# An antibody Fv against a Burkholderia baseplate protein

The starting design was an antibody Fv modelled against the strands and adjoining loops of a Baseplate J-like family protein from Burkholderia. All structures and affinity changes described here were predicted by computation, and none was measured.

Target sequence, possibly a single domain: MRPQTDQVIVQSAKVVPYAIRATLRFFSGPDRGVALAEARKRTDRFAADMRRIGMEITVDGLHAAMRVAGVQKVLLDSPAGGVPVTHEQAPYCTGIELIDGGVADD

Starting design: VH: QVELVQSGAEVKKPGESLKISCKGSGYTFEDNFHGWVRQAPGKGLEWMGEILPVASEIEYSPSFQGQVTISADKSISTAYLQWSSLKASDTAMYYCARMRLSDSGSDYWGQGTLVTVSS VL: DIALTQPASVSGSPGQSITISCTGTSSDIGDELVVSWYQQHPGKAPKLMIYENSKRPSGVSNRFSGSKSGNTASLTISGLQAEDEADYYCSSYVIKKRYYVFGGGTKLTVL

Modelled complex:
């Protein structure tokens, strides 16, 4: 058992590492920063919730996590096709980068 | 404090192999994308590719796909750029960089490795 | 196949404002264009001046500002100073292709 804050799946399971990189486009308005922060918060929660044996990371799941109020468009870069896992594997998110792509119209 | 330290300058002949390095410290090396940027003498910047070491996820610019190999050794926090057969046109300054696109806006660049390929 | 076009050079006198343009060559990249600007002095690594079109990193003077309209981005330097003389590069991450591209660079001369 490790004393660190990181959670490690014990020896019969393997992790499948991935990183999230996406660009968000926003509707016009003064609350773009709030929308970006909320999208980040929900993406953090998604990554934590899915860190379990057998939990495939899907493109649809990632889009749903990031599509908060104010986000017009999600352009997912990584993971490109999701993260399939076996019944002995768990996904492990190594980092999240949500890029502010600006206002979608004007 | 984030730091990227590159291997020293190289003088090589056409046809020789070369592997240059970029050692990162002050951050969790394996969890971050590391890019390579070329600058030929008197020319502009060209992005060559990047690696995420923990996933061994590598992307190449179309211009450099098949021309170089990007790799990393997580155990010593080091990224690499290598050629199997150098050409005179590979003469350039090569930078490694953690190019951050979001959040704080901080980016980090190595000092550069000058590669000279001449007969 | 995305290219970013910058003027080769621009000049100004101390105290003036100057603007450097960066234009994508395809009309469909406007939504995909997330622009950064880099300053490079001779013999030194590039330094990030603007990211996400208009944001300034900590420690970068507010004399530097960025904007984007459609597929054209602009870097504006106000109150021009001698130390601003350098090469400037725009760049964009091309999301659909998962790579970066740099513009050809602009040499700024301060008279």
């Amino acid at each position: 058992m490790r004393p660190q804050t990181d959670q490690v799946i014990v020896q019969s399971a393997k992790v499948v590492p991935y990183a999230i990189r996406a660009t968000l486009r926003f509707f016009s308005g003064p609350d773009r920063g709030v929308a970006l922060a909320e999208a980040r918060k929900r993406t953090d929660r998604f990554a934590a919730d899915m860190r379990r044996i057998g939990m495939e990371i899907t493109v649809d799941g990632l889009h749903a996590a990031m599509r908060v109020a104010g986000v017009q468009k999600v352009l997912l870069d990584s993971p490109a096709g999701g993260v399939p896992v076996t019944h002995e594997q768990a996904p492990y998110c190594t980092g999240i980068e949500l890029i502010d792509g600006g206002v979608a119209d004007d | 404090q984030v730091e990227l330290v590159q291997s020293g300058a190289e003088v090589k002949k056409p046809g020789e192999s070369l592997k240059i390095s970029c050692k990162g410290s002050g951050y969790t090396f394996e969890d971050n994308f590391h890019g390579w940027v070329r600058q030929a003498p008197g020319k502009g910047l060209e992005w060559m590719g990047e690696i995420l070491p923990v996933a061994s996820e590598i992307e190449y610019s179309p211009s450099f796909q098949g021309q170089v190999t990007i790799s990393a050794d997580k155990s010593i926090s080091t990224a690499y750029l290598q050629w199997s057969s150098l050409k005179a046109s590979d003469t350039a300054m090569y930078y490694c960089a953690r190019m951050r696109l979001s959040d704080s806006g901080s980016d980090y660049w190595g000092q550069g490795t000058l590669v000279t390929v001449s007969s | 196949d995305i290219a970013l076009t910058q003027p080769a050079s621009v000049s100004g006198s101390p105290g003036q404002s100057i603007t450097i343009s960066c234009t994508g060559t395809s009309s469909d990249i406007g939504d995909e264009l997330v622009v950064s600007w880099y300053q490079q002095h001779p013999g030194k690594a590039p330094k990030l001046m603007i990211y996400e079109n208009s944001k300034r990193p900590s420690g970068v003077s507010n004399r530097f500002s960025g904007s984007k309209s459609g597929n054209t981005a602009s870097l504006t330097i106000s109150g021009l100073q001698a130390e601003d003389e350098a090469d400037y590069y725009c760049s964009s991450y091309v999301i659909k292709k998962r790579y970066y591209v740099f513009g050809g660079g602009t040499k700024l001369t301060v008279l």

Numbering runs sequentially along each chain. Antibody residues carry the prefix VH or VL, and unprefixed residues belong to the target.

On the VH side, the target's Arg21 lay against VH Phe33 and formed a salt bridge with VH Glu50. Nearby, Asp77 paired with VL Arg98, while VL Tyr93 hydrogen-bonded to both Arg21 and Asp77. Further salt bridges joined VL Asp31 to Arg25 and VL Lys55 to Asp100. Nonpolar side chains of the antibody covered Pro17, Leu75 and Ile99. This design was the first baseline, the best so far against which a round was judged.

## Around Arg21 and Asp77

Round 1 put tryptophan in place of VH Phe33 and tyrosine in place of VL Arg98, and predicted affinity was far lower. The variant had no reliable pose, so only the old contacts offered clues. The arginine, in CDR-L3, had engaged both the carboxylate and the backbone of Asp77. Neutral tyrosine could not replace that salt bridge, and tryptophan may have crowded Arg21.

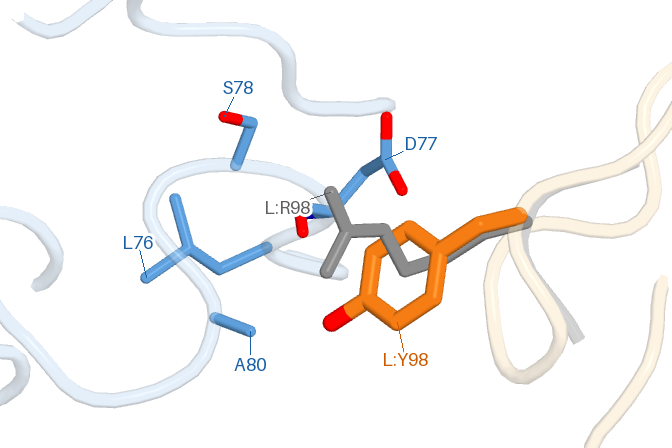
Tyrosine (new, orange) in place of VL Arg98 (old, gray), overlaid on the baseline pose beside target residues Leu76, Asp77, Ser78 and Ala80 (blue). These views use one predicted model apiece and draw its polar contacts as dashes; some don't hold up in repeat predictions, and the text doesn't count them.

In round 2, lysine in place of VH Arg100 accompanied tyrosine in place of VL Arg98. Predicted affinity again fell steeply, and the complex could not be modelled with confidence. VH Arg100 had only grazed Glu97, making the lost pairing with Asp77 the likelier cause.

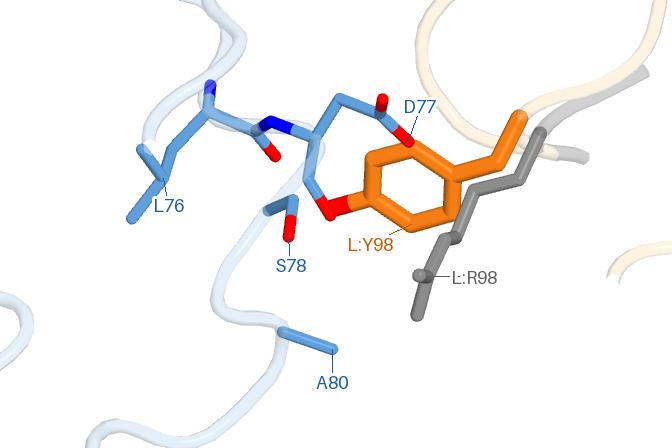
Tyrosine in place of VL Arg98, set on the baseline pose near Asp77 and Ser78.

With aspartate in place of VH Phe33 and lysine in place of VL Arg98, round 3 gave much lower predicted affinity. No dependable pose emerged. Aspartate offered Arg21 an opposite charge but no flat ring to lie against, while lysine kept the positive charge without arginine's broad hydrogen-bonding group. Either loss could have mattered.

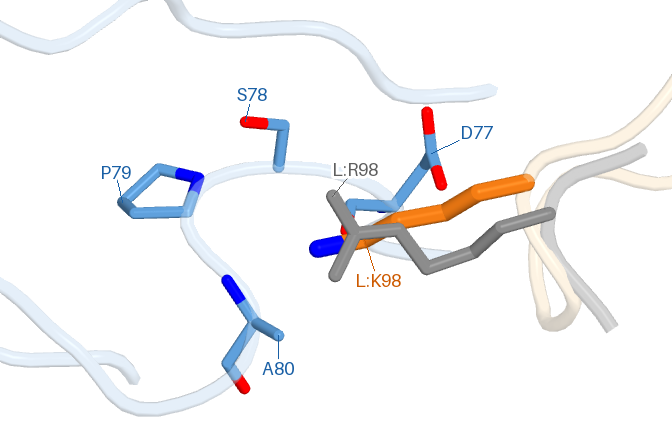
Lysine in place of VL Arg98, superimposed on the baseline pose by Asp77, Ser78, Pro79 and Ala80.

## The flanks, from Arg25 to Thr94

Round 4 introduced tryptophan in place of VL Asp31 and methionine in place of VL Glu52. Predicted affinity dropped sharply, and the pose was uncertain. Methionine removed a negative charge close to Asp100, but also the side chain that had hydrogen-bonded to its backbone. Tryptophan brought bulk where a small acid had paired with Arg25.

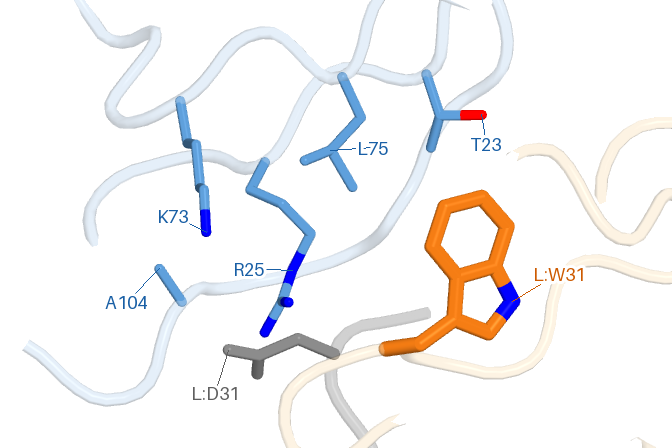
Tryptophan in place of VL Asp31, with Thr23, Arg25, Lys73 and Leu75.

Alanine in place of VH Glu57 and valine in place of VL Ile95 lowered predicted affinity in round 5. The new contacts could not be assigned reliably. Alanine lacked the carboxylate that had hydrogen-bonded to Ser78, and the shorter valine may have covered Thr23 and Leu75 less fully than isoleucine had.

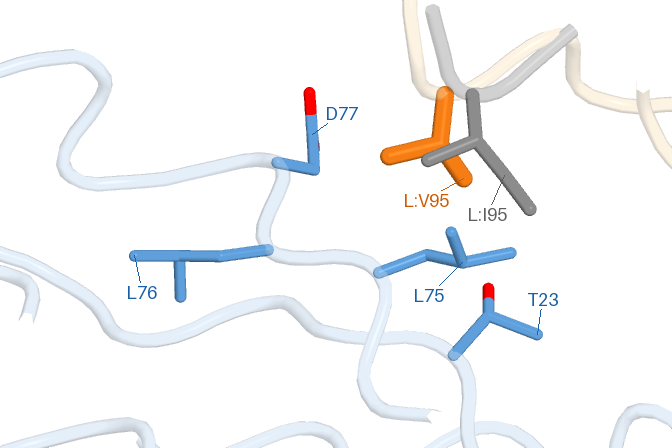
Valine in place of VL Ile95, drawn on the baseline pose with Thr23 and Leu75.

Round 6 combined tyrosine in place of VH Asp31 with leucine in place of VL Asn53, for a far lower predicted affinity. The aspartate had rested on Thr94, and the asparagine had scarcely reached Gly101. With no trustworthy new pose, these modest contacts did not explain so large a loss.

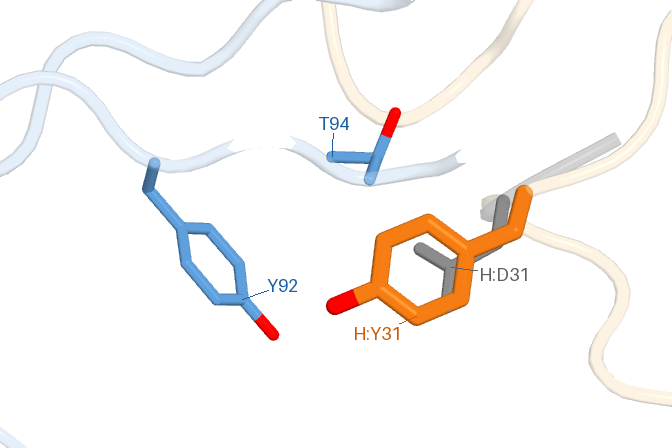
Tyrosine in place of VH Asp31, overlaid on the baseline pose near Tyr92 and Thr94.

Threonine in place of VH His34 and aspartate in place of VL Glu32 followed in round 7. Predicted affinity was much lower, and the binding mode was unresolved. The histidine had made no steady target contact and the glutamate had only brushed Leu75, so the cause may have been indirect, perhaps a change in loop support.

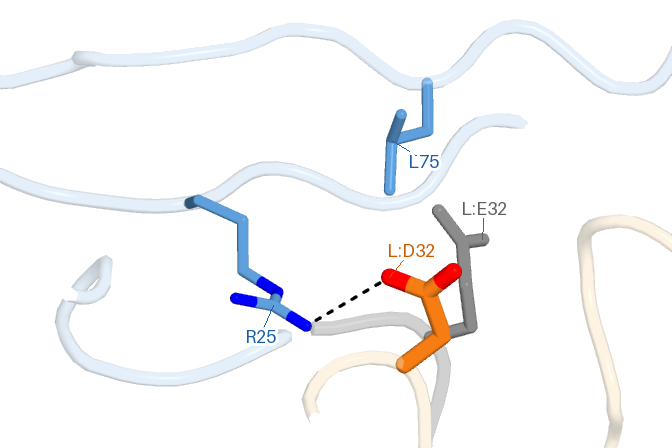
Aspartate in place of VL Glu32, shown with Arg25 and Leu75.

In round 8, tyrosine in place of both VL Val34 and VL Arg98 brought a large fall in predicted affinity. The Fv could not be placed with confidence. The charge facing Asp77 was again removed, and an aromatic ring may have been too large where valine had fitted against Ile99.

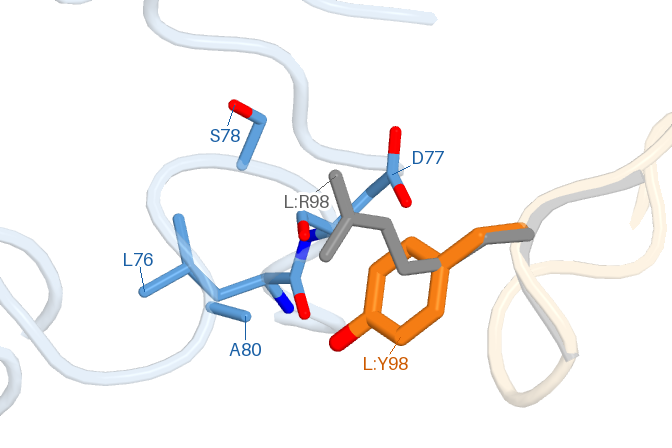
Tyrosine in place of VL Arg98, laid over the baseline pose beside Asp77 and Ala80.

Round 9 put glutamate in place of VH Asp31 and serine in place of VL Gly30. Predicted affinity was higher, and both mutations entered the baseline. Glutamate kept the negative charge and the packing against Thr94, while serine made glancing contact with Arg25 and Asp105 where glycine had made nothing steady.

Elsewhere, VH Ser102 gained backbone and side-chain hydrogen bonds to Glu97. Against that, VL Asp31 lost its salt bridge to Arg25, VL Val34 left Ile99, and VH Glu50 came near the like-charged Asp77. The gain may therefore have reflected a resettling of the interface, and neither mutation could be credited alone.

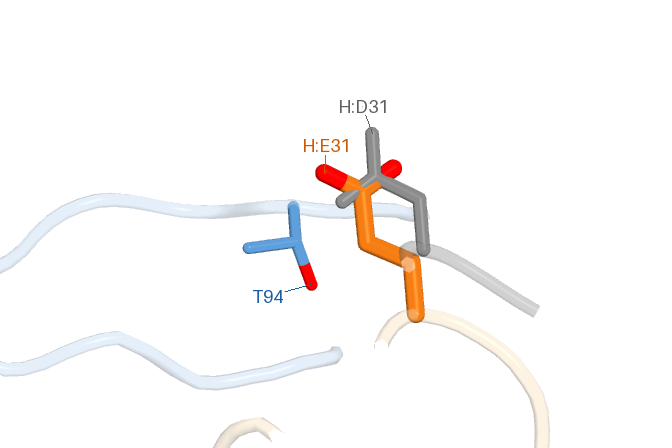
Glutamate in place of VH Asp31, next to Thr94.

## The CDR3 loops and their neighbours

Round 10 paired lysine in place of VH Arg100 with phenylalanine in place of VL Tyr93. Predicted affinity was far higher, and this variant became the baseline. In the preceding baseline, the tyrosine had touched and hydrogen-bonded to Asp77 but no longer engaged Arg21. Phenylalanine packed against both, suggesting that the ring mattered more than the hydroxyl, a group that is costly to remove from water.

The lysine had no steady target contact, and VH Leu101 lost its backbone hydrogen bond to Glu97. The contacts pointed toward phenylalanine, but the lysine, also present in round 2, was never tested alone.

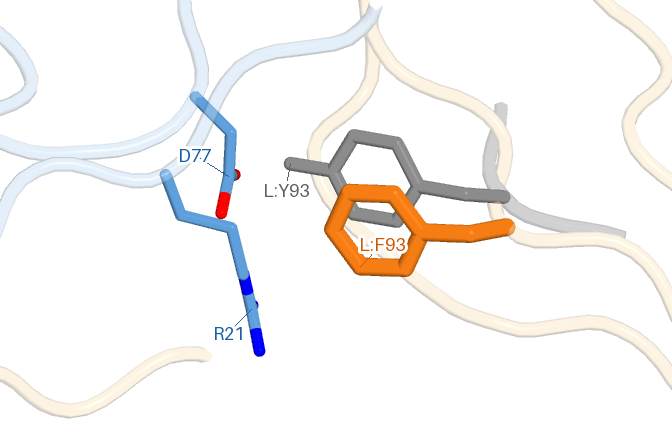
Phenylalanine in place of VL Tyr93, with Arg21 and Asp77.

Aspartate in place of VH Ala55 and lysine in place of VH Ser102 left predicted affinity far below the new baseline in round 11. There was no convincing pose. The small serine had hydrogen-bonded to Glu97 and nestled against it and Ile99, a fit that lysine probably could not match. Aspartate added a charge where alanine had lightly touched Pro17 and Tyr18.

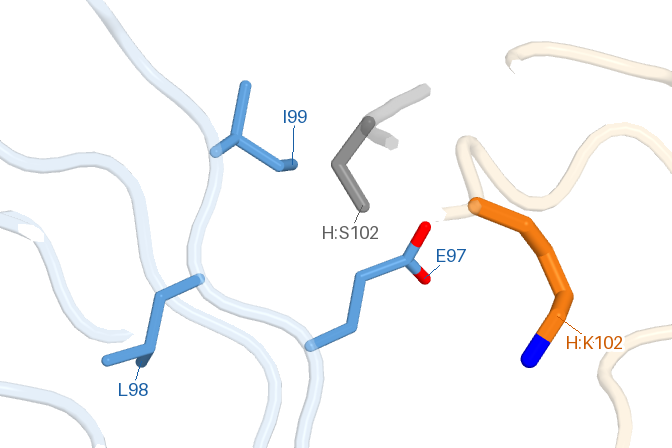
Lysine in place of VH Ser102, set on the baseline pose by Glu97, Leu98 and Ile99.

Round 12 tested alanine in place of VL Asp31 and threonine in place of VL Arg98, and predicted affinity was lower. Alanine preserved the backbone hydrogen bond to Arg25 but lost the packing there. Threonine touched Asp77 without arginine's salt bridge, its hydrogen bond to the Asp77 backbone or its reach to Ala80. VH Leu101 regained its backbone hydrogen bond to Glu97, apparently too little to compensate.

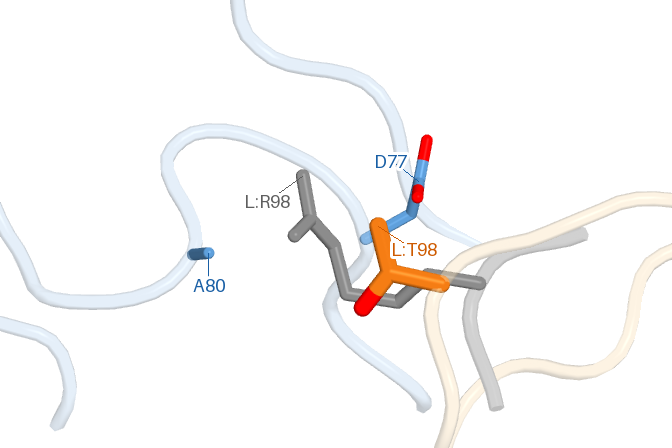
Threonine in place of VL Arg98, near Asp77 and Ala80.

## The VH side of Arg21

In round 13, glutamate in place of VH Phe33 and glutamine in place of VL Lys55 greatly lowered predicted affinity. The pose was unreliable. As in round 3, an acid replaced the ring against Arg21, while glutamine gave up the charge that had paired with Asp100.

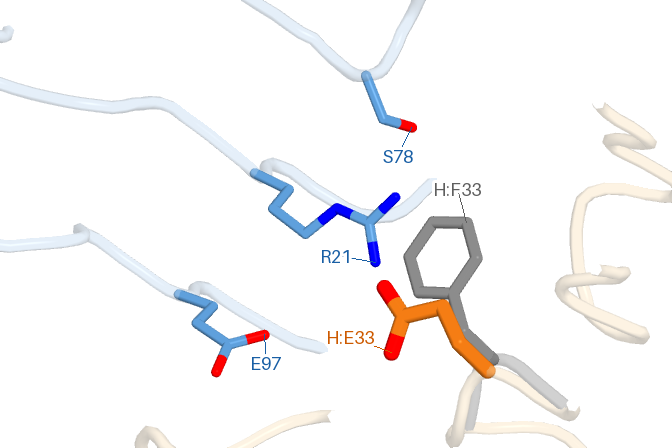
Glutamate in place of VH Phe33, overlaid on the baseline pose with Arg21, Ser78 and Glu97.

Round 14 placed glutamine in place of VH Glu50 and isoleucine in place of VL Arg98. Predicted affinity was much lower, with no well-defined complex. The mutations neutralized the salt-bridge partners of Arg21 and Asp77, which probably outweighed any relief of repulsion between VH Glu50 and Asp77.

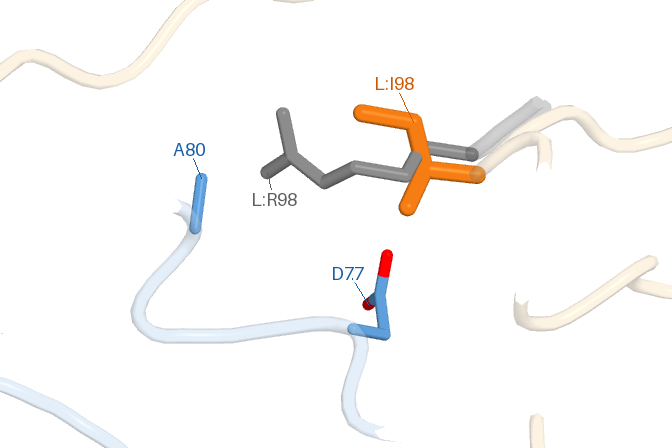
Isoleucine in place of VL Arg98, drawn on the baseline pose beside Asp77 and Ala80.

With leucine in place of VH Phe33 and histidine in place of VH Leu101, round 15 showed a steep decline in predicted affinity. The new geometry remained uncertain. Both original residues had lain against Arg21, and VH Leu101 had also covered Ile99. Leucine lacked phenylalanine's flat face, and the more polar histidine may have suited Ile99 poorly.

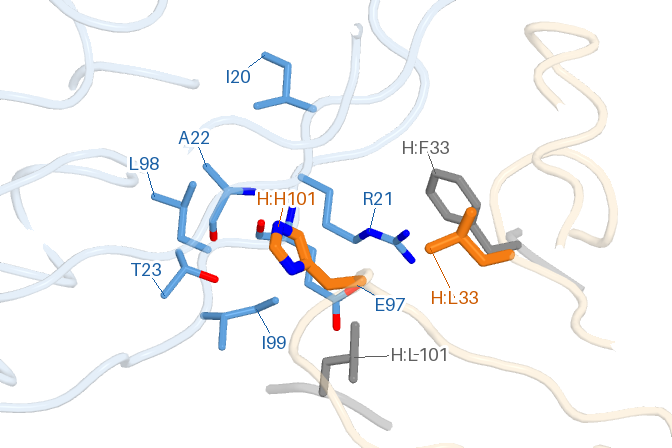
Histidine in place of VH Leu101 and leucine in place of VH Phe33, superimposed on the baseline pose near Arg21, Thr23, Glu97 and Ile99.

## The interface as a whole

The best design was that of round 10, with far higher predicted affinity than the start and a confidently modelled interface. It carried VH Glu31, VH Lys100, VL Ser30 and VL Phe93.

Final design: VH: QVELVQSGAEVKKPGESLKISCKGSGYTFEENFHGWVRQAPGKGLEWMGEILPVASEIEYSPSFQGQVTISADKSISTAYLQWSSLKASDTAMYYCARMKLSDSGSDYWGQGTLVTVSS VL: DIALTQPASVSGSPGQSITISCTGTSSDISDELVVSWYQQHPGKAPKLMIYENSKRPSGVSNRFSGSKSGNTASLTISGLQAEDEADYYCSSFVIKKRYYVFGGGTKLTVL

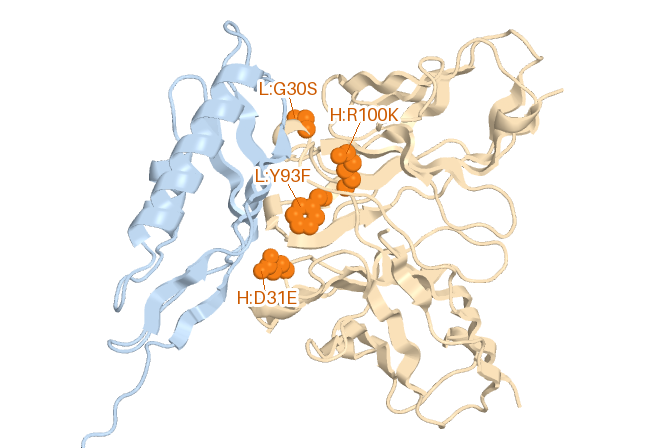
The final complex, with the target pale blue, the Fv pale orange and side chains that differ from the start as orange spheres.

Because mutations came in pairs, preferences at single positions remained inferences. The predictions favored surrounding Arg21 with aromatic and nonpolar surfaces from VH Phe33, VL Phe93 and VH Leu101, alongside an acid at VH Glu50. For Asp77 they favored VL Arg98: every variant that replaced it, even with lysine, had lower predicted affinity.

Around this core, they favored the small, polar VH Ser102 at Glu97, the hydrogen-bonding VH Glu57 at Ser78 and the positive VL Lys55 at Asp100. Nonpolar VL Ile95 covered Thr23 and Leu75, and the acids VH Glu31 and VL Asp31 faced Thr94 and Arg25, respectively. The predictions argued against neutralizing salt-bridge partners, adding bulky aromatics at the flanks, or trading the phenyl ring of VH Phe33 for another side chain, even one whose charge complemented Arg21.